# Designing a minibinder for a Bacteroidales MPN domain-containing protein

The target is an MPN domain-containing protein from Bacteroidales, or possibly one domain of it.

Target sequence: MQIRSSQDIAKVMAVAFEDCMEHHEEVSVLFLNRQNRVLGISTISKGGMNEATVDIRIILQTALKVHSAGIALSHNHPAGTALPSSQDIELTRKIKMGCQAIGIDLLDHLIITSDSYSSFADEGLL

Starting binder: ISAAIFEQYRRLLAELKRRVAEALAKGRRRWGQIVLFQALSEEGVRPTFTTVDEGGRMREFDDAEEFLATLAQ

The two are predicted to dock like this:
């Protein structure tokens, strides 16, 4: 499948959160080749977007191991809106810096709820 | 990637997460010390499993049962 928009990312990644959507936060990463085709999906955290549950080294190591050209982050907000927290923004910036350092694009970060999503790229937060 | 492959991914992920949680409860590792990666292609879903030690060293498994047994230690 080729990713053309944030909506394509949201459709794919919503599947990863079906079992936790209204219960707890999880973090998952979508891995893409140079043609924006899906290589695979990884579950990174059974918790929120914080350094205690998300290991940036694992994200970057996985991206390199599977020969990614780009990645998209996603996580769910069980009881909230699709608005990013300050922790979401801060950790996203660190991951972007890491991606830049190894020549991989951080294409987006999606926050997914049961009936909507938001995109860091669409909101100008990348 | 077809709708059939996404349905396969959905089912496999749900089952894998359940089994991993069960294995982690028996062992000493946490979710932050593993990577669950599922490669998606026209040929289907191919999972790989990885443990990560405190130094960041990765060990990869192709066999789910071996991986789960390791997590339960």
């Amino acid at each position: 499948m080729q990713i053309r928009s944030s909506q394509d990312i949201a459709k794919v990644m919503a599947v990863a959160f079906e079992d936790c959507m209204e219960h707890h936060e999880e973090v998952s990463v979508l891995f893409l080749n140079r043609q924006n085709r899906v290589l695979g999906i990884s579950t990174i955290s059974k918790g929120g977007m914080n350094e205690a549950t998300v290991d940036i080294r694992i994200i970057l190591q996985t991206a390199l191991k599977v020969h990614s050209a780009g990645i998209a982050l996603s996580h769910n907000h069980p009881a909230g809106t699709a608005l990013p927290s300050s922790q979401d923004i801060e950790l996203t910036r660190k991951i972007k810096m890491g991606c830049q350092a190894i020549g991989i694009d951080l294409l987006d970060h999606l926050i997914i709820t049961s009936d909507s999503y938001s995109s860091f790229a669409d909101e100008g937060l990348l | 990637i077809s709708a059939a492959i996404f349905e396969q991914y959905r089912r496999l992920l749900a089952e894998l997460k359940r089994r991993v949680a069960e294995a982690l409860a028996k062992g000493r590792r946490r979710w932050g010390q593993i990577v669950l990666f599922q490669a998606l292609s026209e040929e289907g879903v191919r999972p790989t499993f990885t443990t990560v030690d405190e130094g960041g060293r990765m060990r990869e498994f192709d066999d789910a049962e071996e991986f789960l047994a390791t997590l339960a230690q």

All structures and changes in binding described here are computed predictions, unconfirmed by measurement.

## The first helix and the pairing strand

Do Leu13→Met, Leu36→Phe, Gln38→Gly and Leu40→Asp together improve recognition of the target? No, predicted recognition worsens, and the starting design remains the baseline.

Originally, binder residues 36, 38 and 40, in the first strand, pair backbone to backbone with target Thr43, Ile41 and Leu39. In the variant the binder shifts: its residue 36 pairs with target Ile41, and the other two pairings disappear. Its helix residue 13 moves from target Ala16 to Thr43. Glycine and aspartate are poor strand formers, which may contribute.

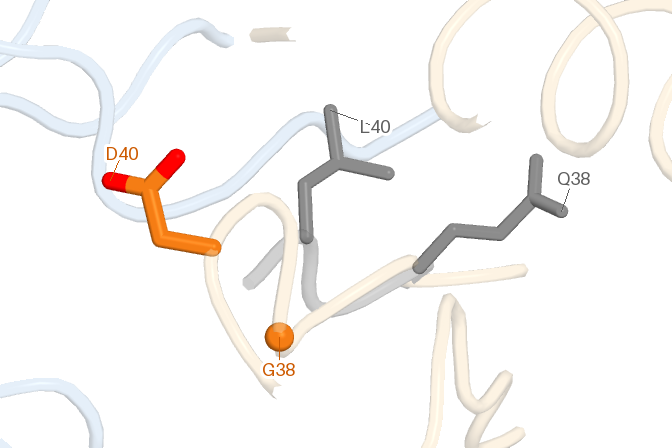
Leu40→Asp and Gln38→Gly, with the old binder laid onto the new pose, old side chains gray and new orange; no target residue (blue elsewhere) is close enough to appear. In every panel, a dashed line is a polar contact in that particular model; a bond that most other predictions lack is treated as absent in the text.

Would the Phe6→Tyr variant be preferred over the baseline? No; neither is predicted to bind better, so phenylalanine stays. This helix residue initially lies against target Met1 and Val12, whereas tyrosine keeps only the Val12 contact. The added hydroxyl seems to offer nothing on this nonpolar patch.

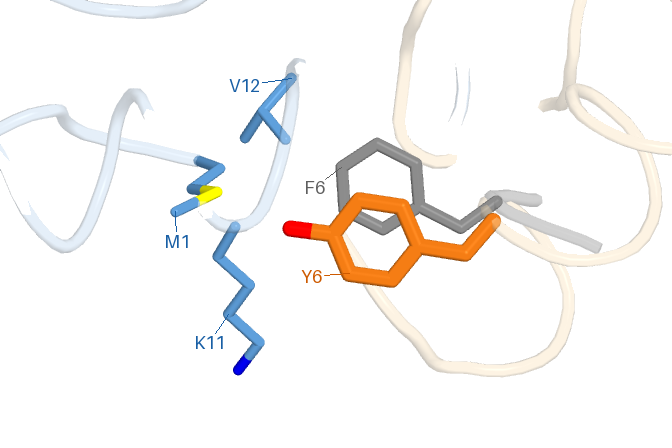
Phe6→Tyr beside target Met1, Lys11 and Val12.

Should Trp31→Glu go into affinity maturation? Yes; it is predicted to boost binding and enters the baseline.

The binder's loop tryptophan rests on target Lys46. Glutamate complements that lysine's charge but only grazes it, forming no salt bridge. The benefit may be indirect, since binder Gln33 gains contacts with target Ile44 and Val54 and a hydrogen bond to the Thr53 backbone.

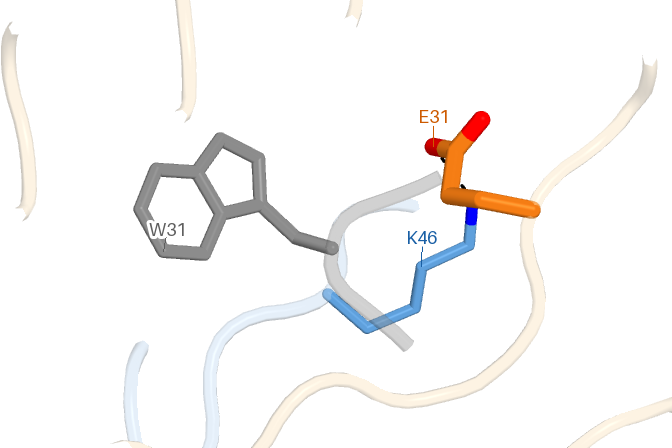
Trp31→Glu near target Lys46, with the old binder laid onto the new pose.

Is Phe37→His expected to increase affinity? Yes, an increase is expected, and the replacement is carried forward.

On the binder's pairing strand, phenylalanine covers target Phe31, Gly40, Ile41, Ser42, Thr62 and Val66. Histidine still meets Phe31, Gly40 and Thr62, and hydrogen bonds to Ser42. A polar ring plausibly suits a site that mixes hydroxyl groups with nonpolar surface.

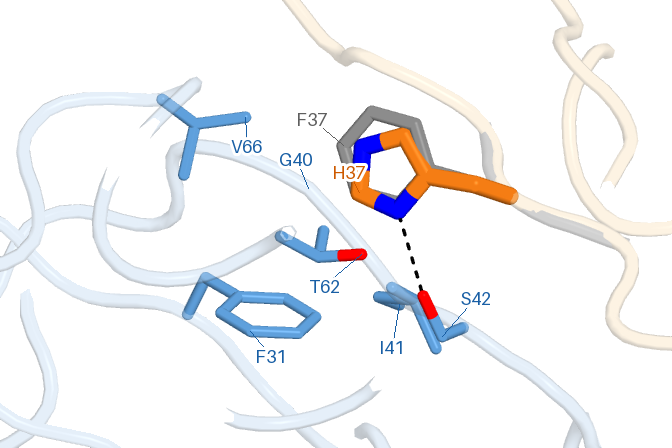
Phe37→His among target Phe31, Gly40, Ile41, Ser42, Thr62 and Val66.

Do Leu13→Glu, Ile34→Met, Leu40→Lys and Glu60→Pro compromise binding? Yes, predicted binding falls sharply, and the baseline stands.

The variant cannot be placed reliably, so only the old contacts offer clues. Charges replace the binder leucines that touch target Ala16 and Gly40, while proline cannot reproduce binder Glu60's hydrogen bond to target Gln61 or salt bridge with Lys65. It may also distort the binder's third strand.

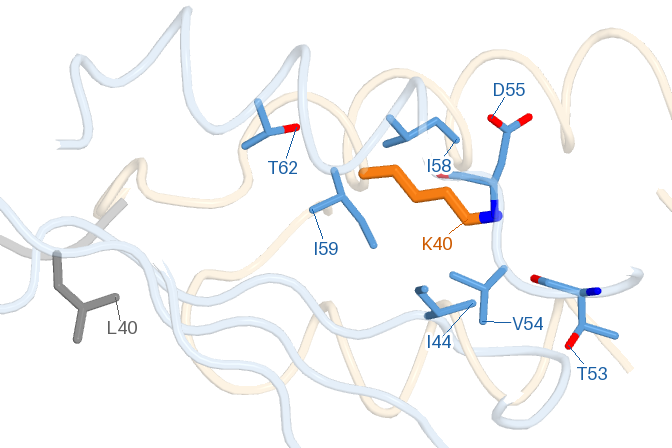
Leu40→Lys, with the variant laid onto the earlier pose and target residues including Ile44, Val54, Asp55 and Ile58.

Do Ile34→Val, Leu36→His, Leu40→Val and Met58→Tyr confer better recognition? No, modelled recognition is far worse, and none is kept.

Baseline residues 34, 36 and 40 pair with target Ser45, Thr43 and Leu39, while binder Met58 lies against target Arg57 and Ile58. The new residues could in principle form the same backbone bonds, and without a trustworthy bound structure the loss remains unexplained.

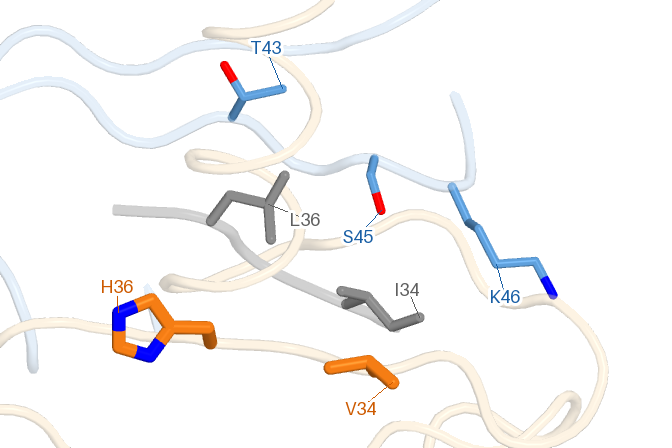
Leu36→His and Ile34→Val, laid onto the earlier pose beside target Thr43, Ser45 and Lys46.

## The pairing strand and the loop before it

Would a variant with Glu31→Trp, Gly32→Arg, Val35→Ala and Gln38→His be preferred for engaging the target? Yes, it is predicted to bind better and becomes the baseline.

Binder residues 31 and 32 previously had no lasting contacts. Now Trp31 rests on target Gly47 and pairs with its backbone, while Arg32 reaches target Met49 and Ala52. Binder Ala35 retains the contact with target Ile58, and His38 the pairing with target Ile41. Engaging the target's loop may explain the gain, though no replacement is isolated. Since removing tryptophan helped earlier, its value probably depends on its neighbors.

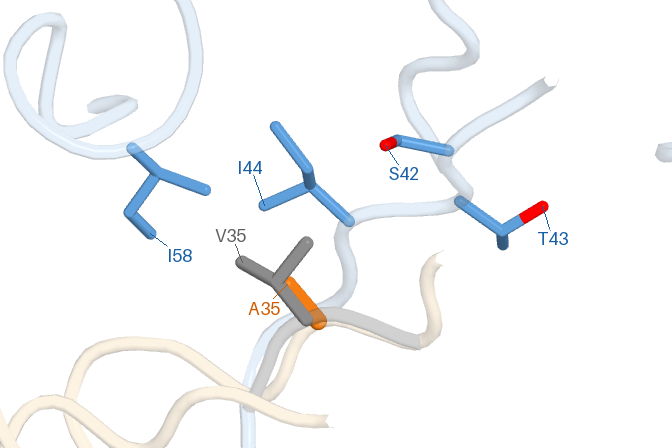
Val35→Ala beside target Ser42, Thr43, Ile44 and Ile58.

Should Phe6→Leu, Lys17→Leu, His37→Leu and Glu54→Gln go into affinity maturation? No; together they are predicted to undermine binding.

Binder Lys17 forms salt bridges with target Asp19 and Glu26 and a hydrogen bond to the Ala16 backbone, none of which leucine can supply. Binder Leu37 likewise loses the bond to target Ser42, Leu6 gives up target Val12, and Gln54 leaves target Met49. The missing polar interactions are a plausible cause.

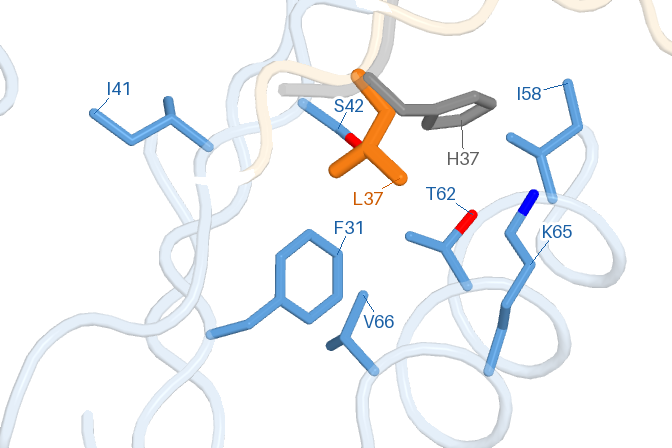
His37→Leu among target residues including Phe31, Ser42 and Thr62.

Are Ile1→Val, Gln33→Met, Leu36→Phe and His37→Glu expected to raise affinity? No; a large decrease is expected, so the baseline stays.

Binder Gln33 fits against target Ile44, Val54 and Ile58 while hydrogen bonding to the backbones of Thr53 and Asp55. Methionine lacks the amide and keeps only the Ile58 contact. Binder Glu37 loses the bond to target Ser42 and brings charge into a partly nonpolar site. Binder residues 1 and 36 keep their backbone bonds, making them less likely causes.

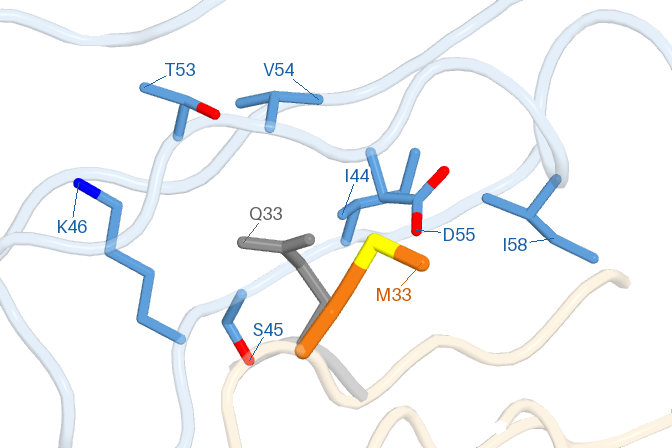
Gln33→Met among target residues including Ile44, Thr53, Val54, Asp55 and Ile58.

Do Arg29→Phe, Arg30→Tyr, Arg32→Leu and His38→Asn compromise binding? Yes, the predicted loss is severe, and they are dropped.

Binder residues 30 and 32 leave target Met49, and Trp31 loses target Gly47. The binder shifts, its residue 38 pairing with target Leu39 instead of Ile41. The arginines may help keep the strand in register, although their effect cannot be separated from that of asparagine.

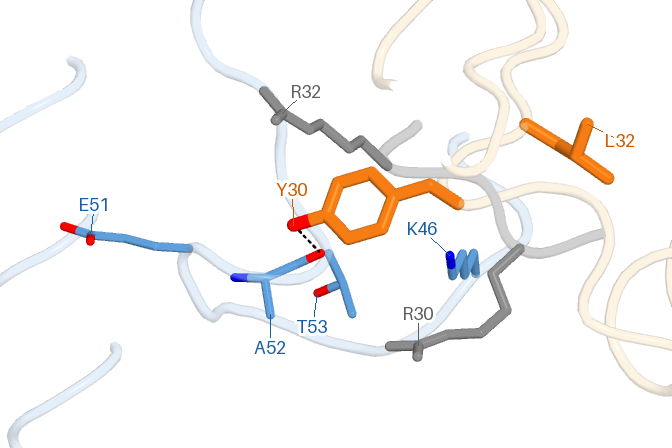
Arg30→Tyr and Arg32→Leu near target Lys46, Glu51, Ala52 and Thr53, with the old binder laid onto the new pose.

## The sheet face against the target helix

Does Val52→Pro improve recognition? No, computed recognition is much worse, so valine stays.

From the binder's second strand, valine touches target Ile58, whereas proline merely brushes target Asp55. Proline lacks a backbone NH and may disrupt the sheet, which would fit the loss of more distant contacts with target Val38, Gly47 and Met49.

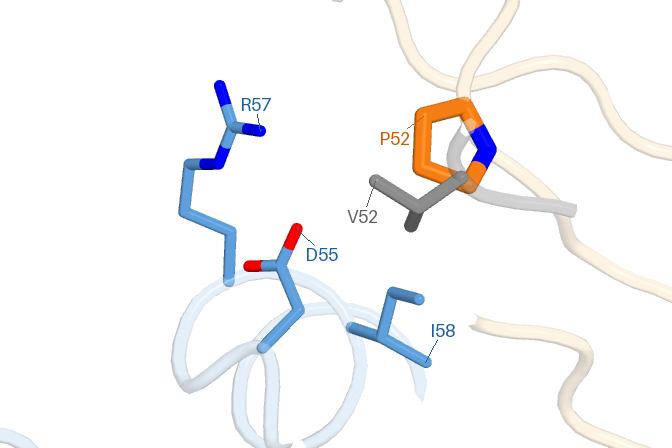
Val52→Pro beside target Asp55, Arg57 and Ile58.

Would the Met58→Arg variant be preferred over the baseline? No; predicted binding is about equal, and methionine remains.

On the binder's third strand, methionine lies against target Arg57 and Ile58. Arginine gains a hydrogen bond to target Gln61, but leaves Ile58 and puts positive charge near Arg57. These effects may cancel.

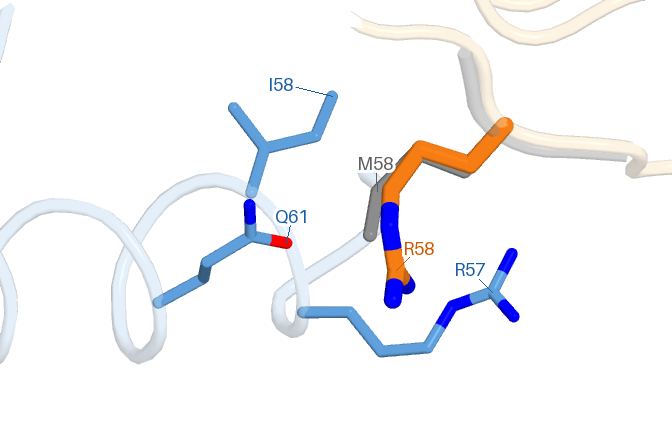
Met58→Arg beside target Arg57, Ile58 and Gln61.

Should Arg30→Glu, Trp31→Tyr, His37→Phe and His38→Phe go into affinity maturation? They are optional; modelled binding seems unaffected, and the baseline is kept.

Binder residue 30 moves from target Met49 to Gly48, Tyr31 pairs with the backbones of target Gly47 and Met49, and Phe38 still pairs with target Ile41. Binder Phe37 trades the bond to target Ser42 for broader packing. Histidine's earlier advantage may therefore depend on context, or its loss may be offset here.

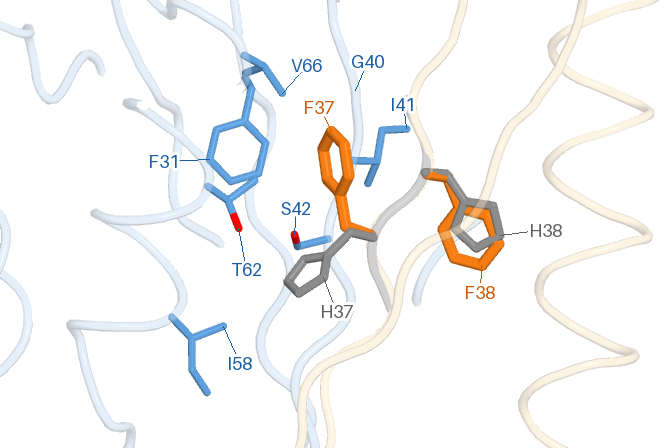
His37→Phe and His38→Phe with target residues including Phe31, Ile41, Ser42 and Val66.

Are Tyr9→Lys, Arg10→Asp, His38→Ser and Met58→Phe expected to increase affinity? No; a decrease is expected, and none is adopted.

Binder residues 9, 38 and 58 keep their partners. Arg10, however, forms a salt bridge with target Glu18, which aspartate cannot sustain. This charge reversal is a likely contributor, alongside lost packing on target Val15 by binder Phe6 and on target Gly40 by binder Leu40.

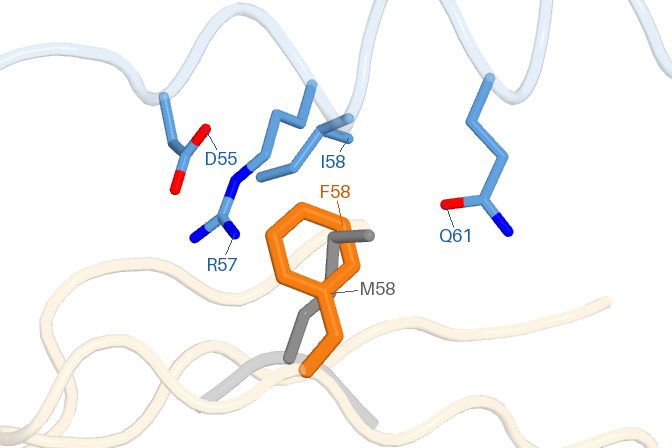
Met58→Phe beside target Asp55, Arg57, Ile58 and Gln61.

## Across the loop and sheet

Do Arg10→Asn, Arg30→Tyr, Gln33→Lys and Ile34→Ser compromise binding? Yes, predicted binding is far weaker, leaving the baseline unchanged.

No dependable bound arrangement emerges. Asparagine cannot keep the salt bridge to target Glu18, and lysine may fit poorly where binder Gln33 meets target Ile44, Val54 and Ile58. Serine may also loosen the strand that pairs with target Ser45.

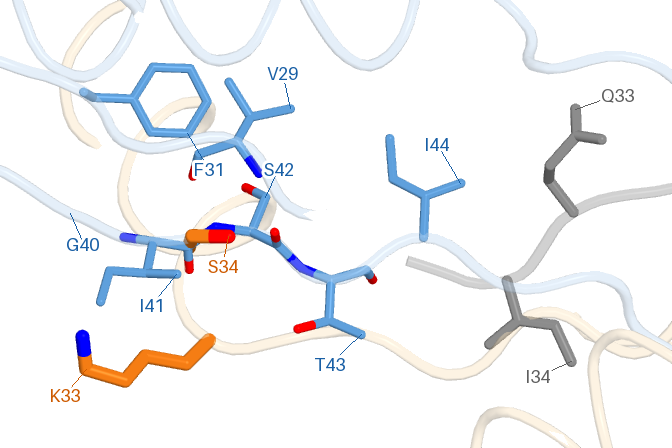
Gln33→Lys and Ile34→Ser, laid onto the earlier pose, with target residues including Phe31, Ser42 and Ile44.

Does Arg30→Glu alone improve recognition? No; predicted recognition is unaffected, and arginine stays. This binder loop residue exchanges contact with target Met49 for Gly48. Neither arginine nor glutamate forms a salt bridge with the target, which may explain why either charge is tolerated.

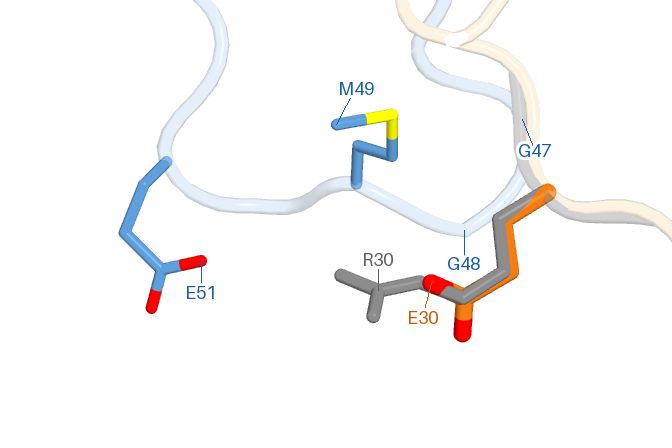
Arg30→Glu beside target Gly47, Gly48, Met49 and Glu51.

Would the Val52→Tyr variant be preferred for engaging the target? No, the baseline is predicted to bind better and is retained.

Tyrosine reaches target Asp55 and hydrogen bonds to Arg57, but abandons Ile58. Binder Arg32, Ile34 and Leu40 also lose packing. Taken with the proline result, this suggests that a compact, strand-favoring side chain suits the position.

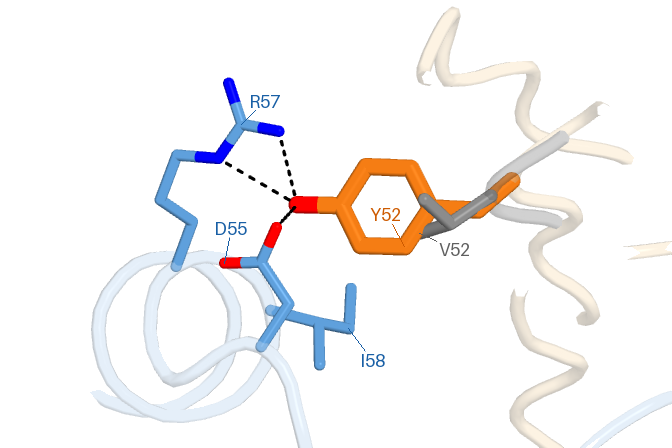
Val52→Tyr beside target Asp55, Arg57 and Ile58.

Should His38→Ser alone go into affinity maturation? It is optional; computed binding is about the same, and histidine stays. Both residues pair with target Ile41 through the backbone, so the ring seems dispensable. The earlier loss in a variant containing this serine probably involves its companion replacements.

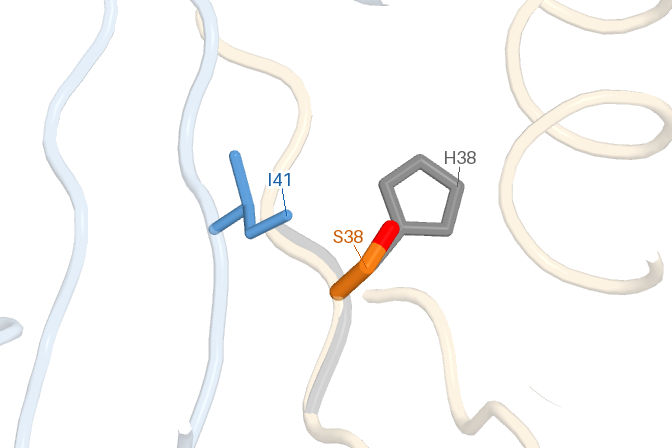
His38→Ser beside target Ile41.

## The whole interface

The best design carries Gly32→Arg, Val35→Ala, Phe37→His and Gln38→His, with Trp31 restored. It is predicted to bind far better than the starting design, and its interface is modelled with confidence.

Final binder: ISAAIFEQYRRLLAELKRRVAEALAKGRRRWRQIALHHALSEEGVRPTFTTVDEGGRMREFDDAEEFLATLAQ

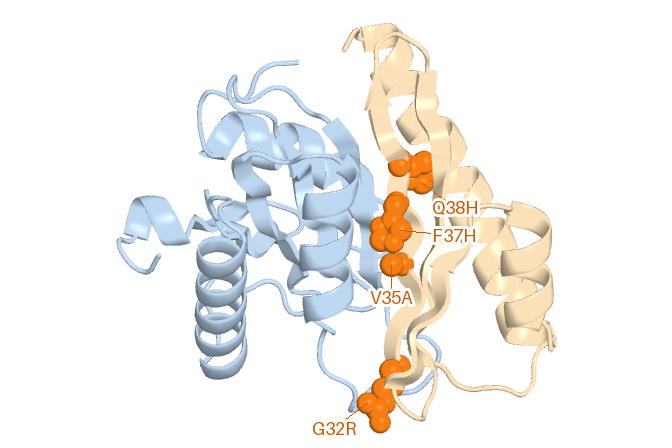
The final complex, with the target pale blue, the binder pale orange and side chains that differ from the start as orange spheres.

The predictions favor a binder strand whose residues 34, 36, 38 and 40 pair with target Ser45, Thr43, Ile41 and Leu39. Along it, they favor side chains that both pack and hydrogen bond: Gln33 toward the target's Thr53 and Asp55 backbones, and His37 toward target Ser42, although phenylalanine can serve in some settings. Binder Trp31 and Arg32 extend the interface onto the target loop around Gly47 and Met49, while compact Val52 suits target Ile58.

On the binder helix, the favored design keeps Phe6, Tyr9 and Leu13 against nonpolar surface, with positive Arg10 and Lys17 facing target Glu18, Asp19 and Glu26. Support for these charges comes only from combined replacements. Binder positions 6, 30, 38 and 58 each tolerate the single replacement tried.

The predictions argue against proline or tyrosine at binder position 52, and against combinations that remove Gln33, strip the helix of its salt bridges or move the pairing strand out of register.